A Nanobody Against Threonylcarbamoyl-AMP Synthase, Mutation by Mutation

The target is threonylcarbamoyl-AMP synthase from Gammaproteobacteria; the sequence shown may be one domain of it.

Target: MIYLSSMHVETAVSTLKQGGILAYPTEAVWGLGCDPFNQQAVLKLLALKQRPMAKGLILIAANVEQVEPYLQLLSSQERERVIETWQNSKQPTTWVVPVNPDFPQWVRGEHLSVAIRVSAHPPVQAVCSAFGGAIISTSANITGQPTALTAEQIVTIFADGIDYILPASLGGQKNPSQIRDARTGAVLRPS

Starting nanobody, numbered straight along the chain: QVQLQESGGGLVQAGGSLRLSCAASGSNYFRLFEGWYRQAPGKEREFVATIFRLGSTKYADSVKGRFTISRDNAKNTVYLQMNSLKPEDTAVYYCAVEVLILTPGDEVETYWGQGTQVTVSS

The two are predicted to dock like this:
């Protein structure tokens, strides 16, 4: 309810900081997230989804500042295009960016790249801003199964595996973000 | 629907202790918040303590170090242990539970206990 709304974001952040699994709404689908630099939390999330670590996961953030350290292998032109897209495009875009091999393998999987998205969706912005950084973003489903559309479905699918559900609404998008290659600009997955 | 059963209040001398309990019943919800608020005569209802799902806690500054919130998951009950009580702790104490209702619509509801009087005499 309105009087407890400030506690929703604080509870989500407390969950993330304690290595918990957060369910939260994005623009199009419910997502699962955790602290990307807490290995135990990420491995727990991968197990919950029955997702192989090799596939990698997406980072989602409130703003460019939170992800700019991960753009350092891009040329100035490539970086500028990525940032402009996140700031000015109405189409949610996930960029696949190159990273060093020492980037946490539990996030990048078998790749020397990581998928990154800056979200304009207010619930995501609130959580990431209060948390102070990017969080893991992945669809709320067991691998190979349909994505949850409601909090009730999330509880049905994952039972005790979800430590908190952010009580907020999906955004107005019908489809997940497009995915593009940061070096070439190519669309790897249209929305 | 969620129903809350509060107990444990009463009259105590300054320096004493009381333990409040709040048992929640009902089904088909995901608990978003659980904690305690209080309202002294002529004052606004104010936050006292909460326990987060993973066990960390938050307290109002006025009770920090004297009050302890805890939870028994098997009994679905939250406790507020109040030590070193002061006359200014005199208030009606309310258990508050916020839930996400697990039906189509994903509605958020807040439930309050009836209130438990705590009176601390000097």

Every structure and every effect on binding described here was computed by a prediction model; none was measured in a laboratory.

1. Round 1 changed three binder residues of the starting design, the first incumbent: glutamine in place of Phe30, phenylalanine in place of Leu54 and phenylalanine in place of Asp106. Phe30, in the first CDR loop, lay against the target's Tyr164 and Ile165. Leu54, in the second, sat among Thr15, Gln18 and Asp163. Asp106, in the third, packed on Thr150 and Ala151, and its side chain hydrogen-bonded to the backbone of Ala151. Together the mutations were predicted to weaken binding greatly, and the incumbent stayed. The model could not place the changed loops reliably, so there are no new contacts to read and no way to divide the blame.

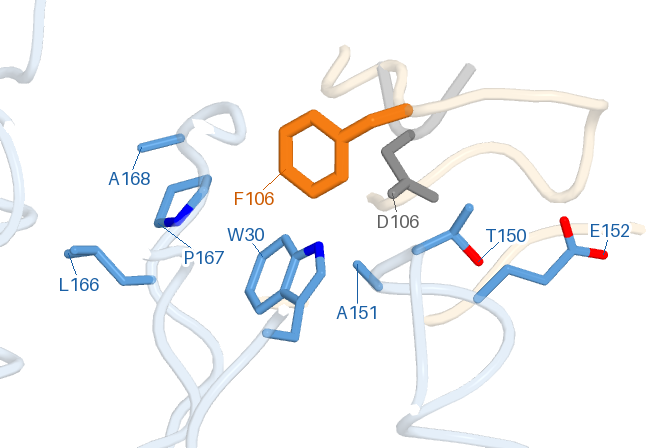
Phenylalanine in place of the binder's Asp106, with the old side chain gray, the new one orange and target residues including Thr150, Ala151 and Pro167 blue. Each close-up shows one of several predicted models, with close polar atoms joined by dashes; the description keeps to bonds found in a majority of the models.

2. Round 2 made one mutation, asparagine in place of Ser56 in the second CDR loop. The serine had hydrogen-bonded to the target's Ser14 and Gln18. The modelled interaction came out essentially unchanged, and the incumbent was kept. Asn56 held the hydrogen bond to Ser14 and packed against Gln18 instead of bonding to it, while Asp106 lost its contact with Thr150. Asparagine is also small and polar, which probably explains why it could stand in for serine.

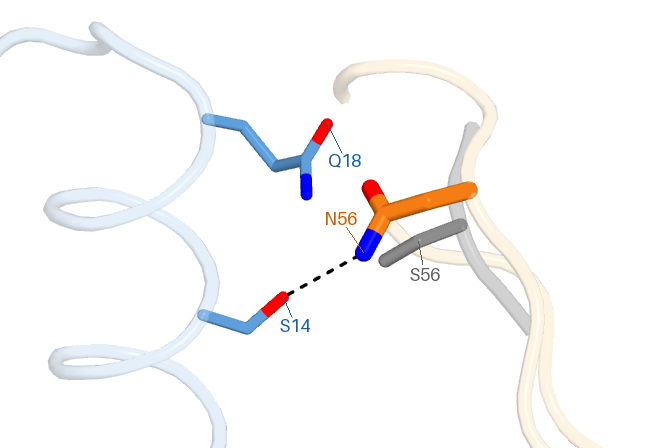
Asparagine in place of the binder's Ser56, beside Ser14 and Gln18 of the target.

3. Round 3 put glutamine in place of Leu102, in the third CDR loop. The leucine had packed on the target's Glu152 and Val155. This single mutation was predicted to weaken binding severely, so the incumbent remained. Gln102 still touched Glu152 but lost Val155, which Phe30 now reached instead. The likely reason is polarity: an amide is a poor replacement for a greasy side chain next to valine.

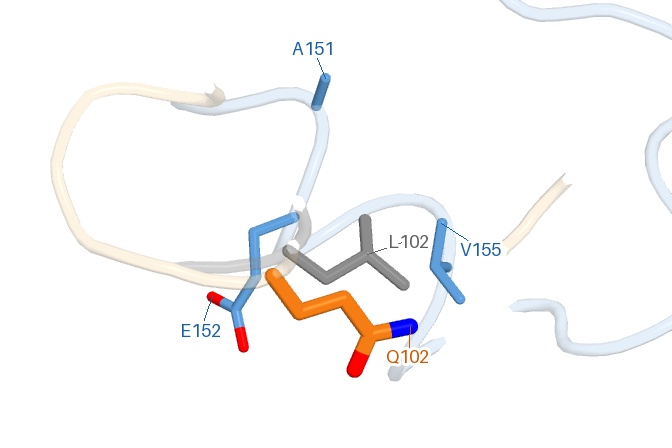
Glutamine in place of the binder's Leu102, near Ala151, Glu152 and Val155 of the target.

4. Round 4 placed tryptophan in place of Thr50, at the edge of the second CDR loop, where the threonine only grazed the target's Met7. The modelled interaction got weaker, and the incumbent held. For all its size, Trp50 made no firmer contact with Met7. Around it, Phe33 and Tyr37 of the binder lost Leu4, and Phe52 lost Ser14, though Phe33 picked up His8. A plausible reading is that the bulky ring disturbed its neighbors without earning a contact of its own.

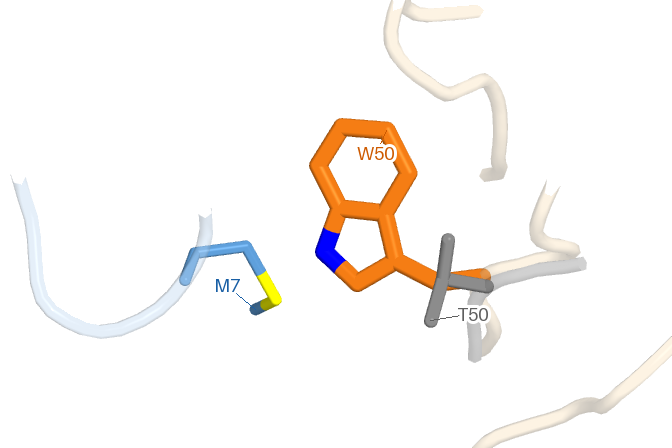
Tryptophan in place of the binder's Thr50, facing Met7 of the target.

5. Round 5 combined alanine in place of Phe30, tryptophan in place of Arg53 and tyrosine in place of Asp106. Phe30 was packing on Tyr164 and Ile165, the side chain of Arg53 hydrogen-bonded to the backbone of Asp163, and Asp106 held Thr150 and Ala151 as before. The prediction was for much weaker binding, and the incumbent was left alone. Once again the altered loops had no dependable placement against the target. The contacts therefore cannot explain the result, nor can any one of the three be singled out.

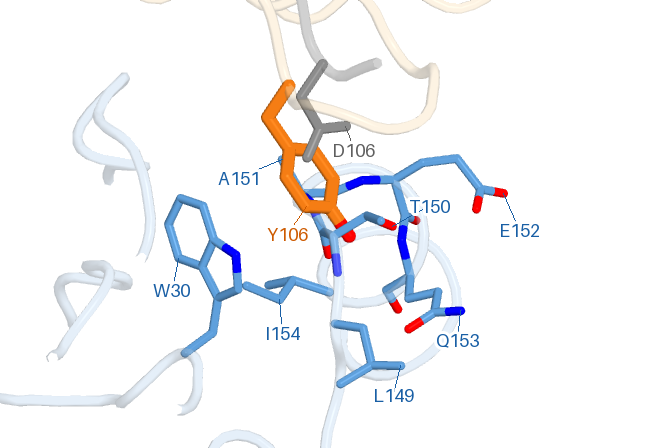
Tyrosine in place of the binder's Asp106, laid onto the earlier design's pose, near Thr150, Ala151 and Glu152 of the target.

6. Round 6 returned to position 56, with alanine in place of Ser56 and its hydrogen bonds to Ser14 and Gln18. This mutation was predicted to strengthen binding, and the design carrying Ala56 became the incumbent. The alanine packed on Gln18, and its backbone hydrogen-bonded to the same residue; the bond to Ser14 was gone, and Val108 lost Pro167. Perhaps a small side chain with no hydroxyl to satisfy simply sits more easily here.

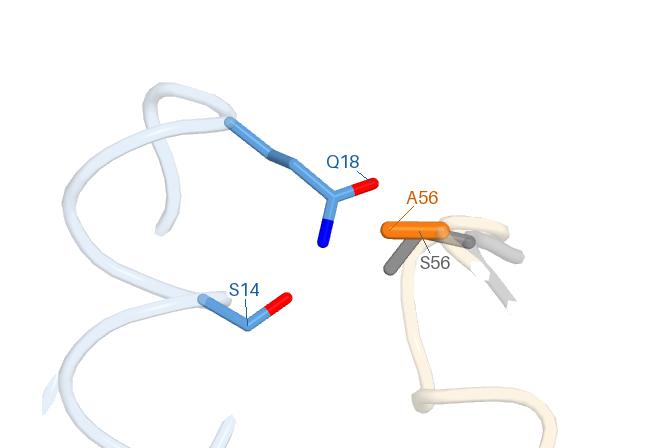
Alanine in place of the binder's Ser56, beside Ser14 and Gln18 of the target.

7. Round 7 tried arginine in place of Thr50, the residue that just brushed Met7. Predicted binding fell sharply, and the incumbent with Ala56 stayed. Arg50 did pack on Met7, and Val108 regained Pro167, but Phe33 and Tyr37 let go of Leu4, and Phe47 let go of Met7. As with tryptophan, a large side chain probably crowded its surroundings, and this one also brought a charge to an apolar neighbor.

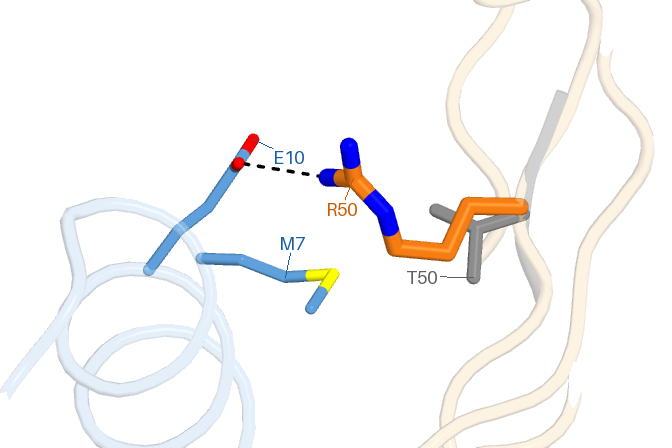
Arginine in place of the binder's Thr50, near Met7 and Glu10 of the target.

8. Round 8 put aspartate in place of Lys58, at the end of the second CDR loop. The lysine had packed on the target's Glu10 and formed a salt bridge with it. The modelled interaction weakened drastically; the incumbent did not change. Asp58 kept no steady contact with the target, and Phe33, Tyr37 and Thr110 all lost Leu4. Charge offers the simplest inference: an attractive pair became two negative groups that repel.

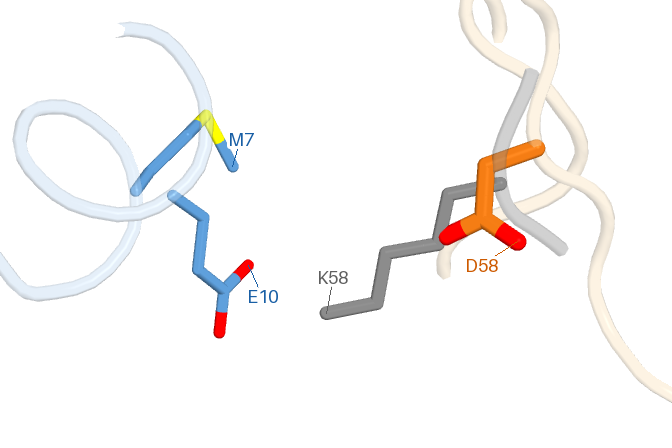
Aspartate in place of the binder's Lys58, near Met7 and Glu10 of the target.

9. Round 9 joined proline in place of Gly55, arginine in place of Ala96 and tyrosine in place of Thr110. Gly55 had touched Gln18 only lightly, whereas Ala96 and Thr110, in the third CDR loop, both packed on Leu4. The set was predicted to weaken binding by a wide margin, and the incumbent survived. Neither Arg96 nor Tyr110 kept a steady contact, and Pro55 was no closer to Gln18. Phe33 and Tyr37 also lost Leu4, and Phe47 lost Met7, while Leu102 gained Ala151 and Val108 gained Pro167. Larger side chains may not have fitted around Leu4, but the round cannot say which mutation mattered.

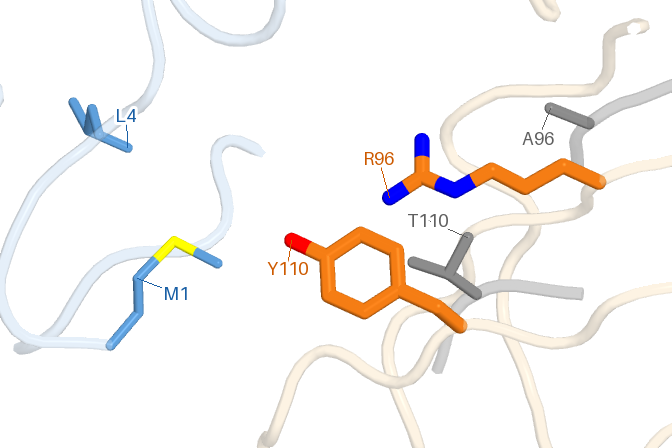
Tyrosine in place of the binder's Thr110 and arginine in place of its Ala96, near Met1 and Leu4 of the target.

10. Round 10 brought tyrosine in place of Phe30, glycine in place of Ala56 and aspartate in place of Glu109. Phe30 packed on Tyr164 and Ile165, Ala56 held Gln18 through packing and a backbone hydrogen bond, and Glu109 had no steady contact. Binding was predicted to weaken, so the incumbent stood. Tyr30 packed on Val155 and Ile165 and hydrogen-bonded to the backbone of Ile165, but gave up Tyr164. Gly56 was left with only a light touch on Gln18, and Asp109 was as idle as its predecessor. Elsewhere Val108 gained Ile2, Phe33 and Tyr37 lost Leu4, and Arg53 lost its packing on Asp163. Glycine has no side chain to pack, which may have contributed, though the mutations were not separated.

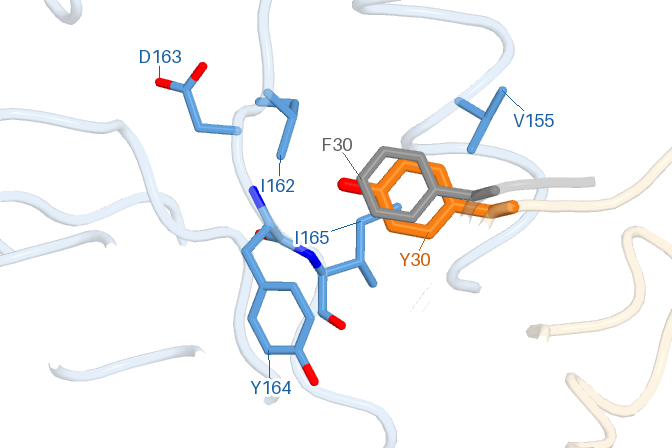
Tyrosine in place of the binder's Phe30, near Val155, Tyr164 and Ile165 of the target.

11. Round 11 set serine in place of Leu54, phenylalanine in place of Leu100 and serine in place of Asp106. In the incumbent, Leu54 packed on Thr15, Gln18 and Asp163, and Leu100 on Ala151. Asp106 packed on Thr150 and Ala151, with side-chain hydrogen bonds to the backbone of Ala151 and Glu152. The modelled interaction became weaker, and the incumbent was retained. Ser54 kept only Gln18, and Ser106 only the bond to Glu152. Phe100 reached further, to Ala151, Ile165 and Pro167. Arg53 lost Asp163, and Ala56 its backbone bond. The shorter serines probably gave up more than the phenylalanine gained, but that remains a guess about the trio.

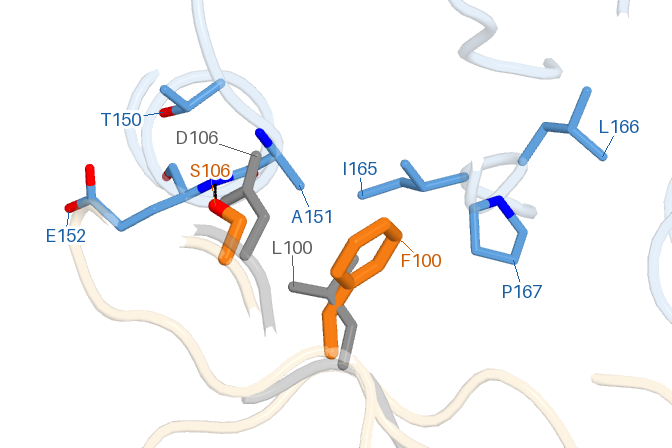
Serine in place of the binder's Asp106 and phenylalanine in place of its Leu100, near Ala151, Glu152, Ile165 and Pro167 of the target.

12. Round 12 tested position 106 alone, with leucine in place of Asp106 and its contacts to Thr150, Ala151 and Glu152. The prediction was for stronger binding, and the design with Ala56 and Leu106 took over as incumbent. Leu106 turned to a different set of residues, packing on Ile2, Pro167 and Ala168, and Val108 joined it on Ile2. The price was Leu4, lost by Phe33, Tyr37 and Thr110. An apolar side chain plausibly suits these apolar neighbors better than a charged one would.

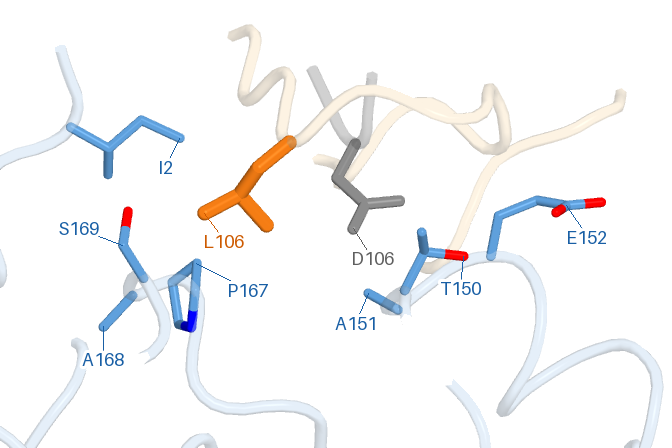
Leucine in place of the binder's Asp106, near Ile2, Ala151, Pro167 and Ala168 of the target.

13. Round 13 placed tyrosine in place of Leu54, which was packing on Thr15, Gln18 and Asp163. Predicted binding dropped steeply, and the incumbent was unchanged. On paper Tyr54 did well: it kept those contacts, added Gly20 and hydrogen-bonded to Asp163. Yet Ala56 lost its hold on Gln18, and Phe52 exchanged Ser14 for Glu10. The bigger ring may have pushed its neighbors aside, but the contacts only partly account for so large a drop.

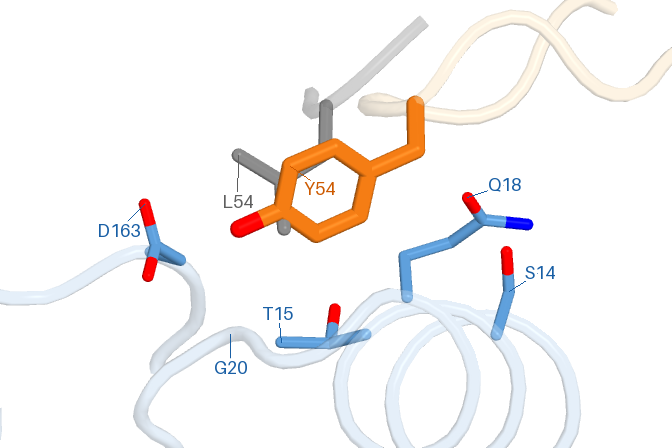
Tyrosine in place of the binder's Leu54, near Thr15, Gln18, Gly20 and Asp163 of the target.

14. Round 14 combined methionine in place of Glu34, threonine in place of Phe52 and glycine in place of Thr103. Glu34 had no steady contact, Phe52 packed on Thr11 and Ser14, and Thr103 merely skimmed Glu152. The trio was predicted to strengthen binding and was carried forward as the new incumbent. The contacts do not show why. Met34 still touched nothing steadily, Thr52 came only lightly near Thr11 and Gln18, and Gly103 was no closer to Glu152. Arg53 even lost its hydrogen bond to the backbone of Asp163, and Ala56 its packing on Gln18. Credit belongs to the set.

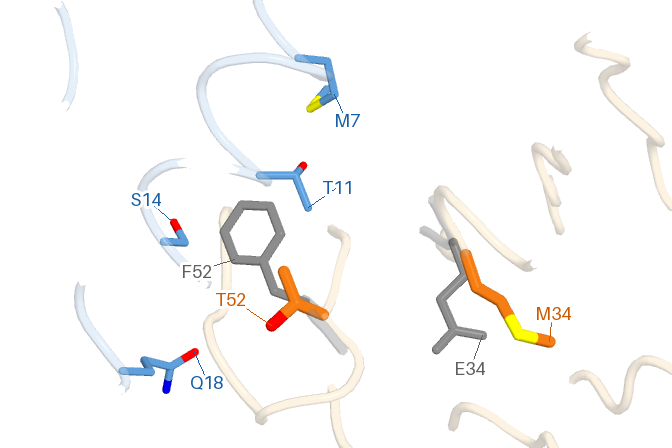
Threonine in place of the binder's Phe52 and methionine in place of its Glu34, near Met7, Thr11, Ser14 and Gln18 of the target.

15. Round 15 introduced isoleucine in place of Phe30, isoleucine in place of Leu102 and aspartate in place of Gly103. Phe30 packed on Tyr164 and Ile165, Leu102 on Glu152 and Val155, and Gly103 lay loosely by Glu152. Binding was predicted to weaken very substantially, and the incumbent was not replaced. The model gave no trustworthy position for the changed residues, so the cause stays open. A new negative charge near Glu152 is one possible contributor.

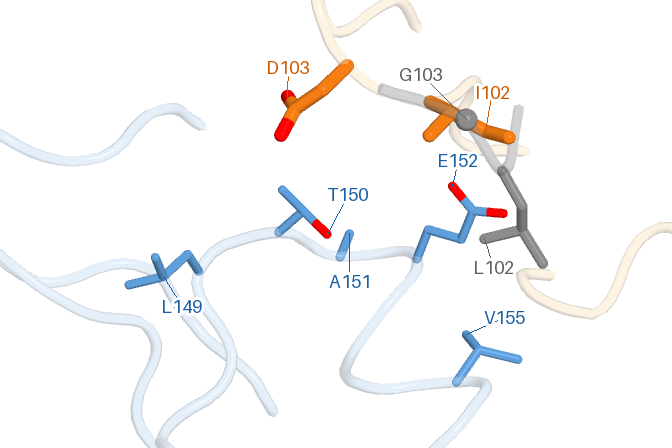
Isoleucine in place of the binder's Leu102 and aspartate in place of its Gly103, near Ala151, Glu152 and Val155 of the target.

The best design overall was the one from round 14, carrying Met34, Thr52, Ala56, Gly103 and Leu106. Its predicted binding was much stronger than that of the starting nanobody.

Final nanobody: QVQLQESGGGLVQAGGSLRLSCAASGSNYFRLFMGWYRQAPGKEREFVATITRLGATKYADSVKGRFTISRDNAKNTVYLQMNSLKPEDTAVYYCAVEVLILGPGLEVETYWGQGTQVTVSS

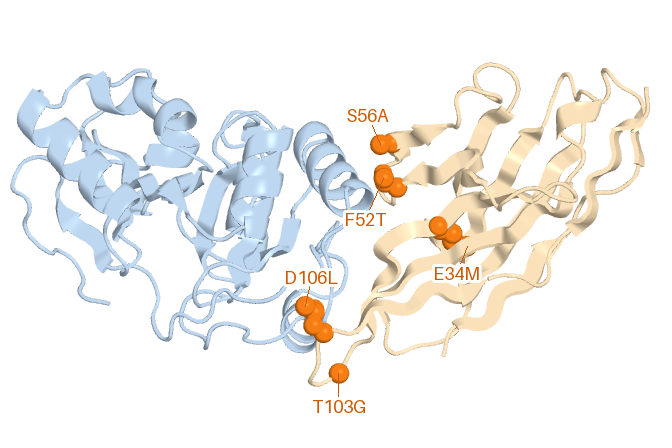
The whole final complex, with the target pale blue, the binder pale orange and the side chains that differ from the start shown as orange spheres.

What this target wants from a binder, as far as the predictions go, is a mostly apolar surface with a few well-placed polar contacts. The clearest evidence comes from mutations tried alone. Position 102 favored leucine against Glu152 and Val155, and glutamine was costly. Position 54 favored leucine among Thr15, Gln18 and Asp163; tyrosine was costly despite its extra contacts. Position 58 called for a positive charge facing Glu10, and a negative one should be avoided. Position 50 favored a small side chain, since both tryptophan and arginine hurt. At position 56 alanine was preferred to serine, with asparagine about equal to serine. At position 106 leucine beat aspartate by settling near Ile2 and Ala168.

Other lessons are looser. Phe30 packed on Tyr164 and Ile165 in the final model, and every design that replaced it fared worse, but always alongside other mutations. The same caution covers phenylalanine, tyrosine and serine at 106, tryptophan at 53, phenylalanine at 100, and the larger residues at 96 and 110. The gain from Met34, Thr52 and Gly103 likewise belongs to the three together. Arg53, hydrogen-bonding to the backbone of Asp160 and Ile162, and Glu98, hydrogen-bonding to His8, look useful in the final model, though neither was tested alone. A final caution is that added contacts did not guarantee stronger predicted binding, as Tyr54 showed, and lost ones did not rule it out, as Leu106 showed.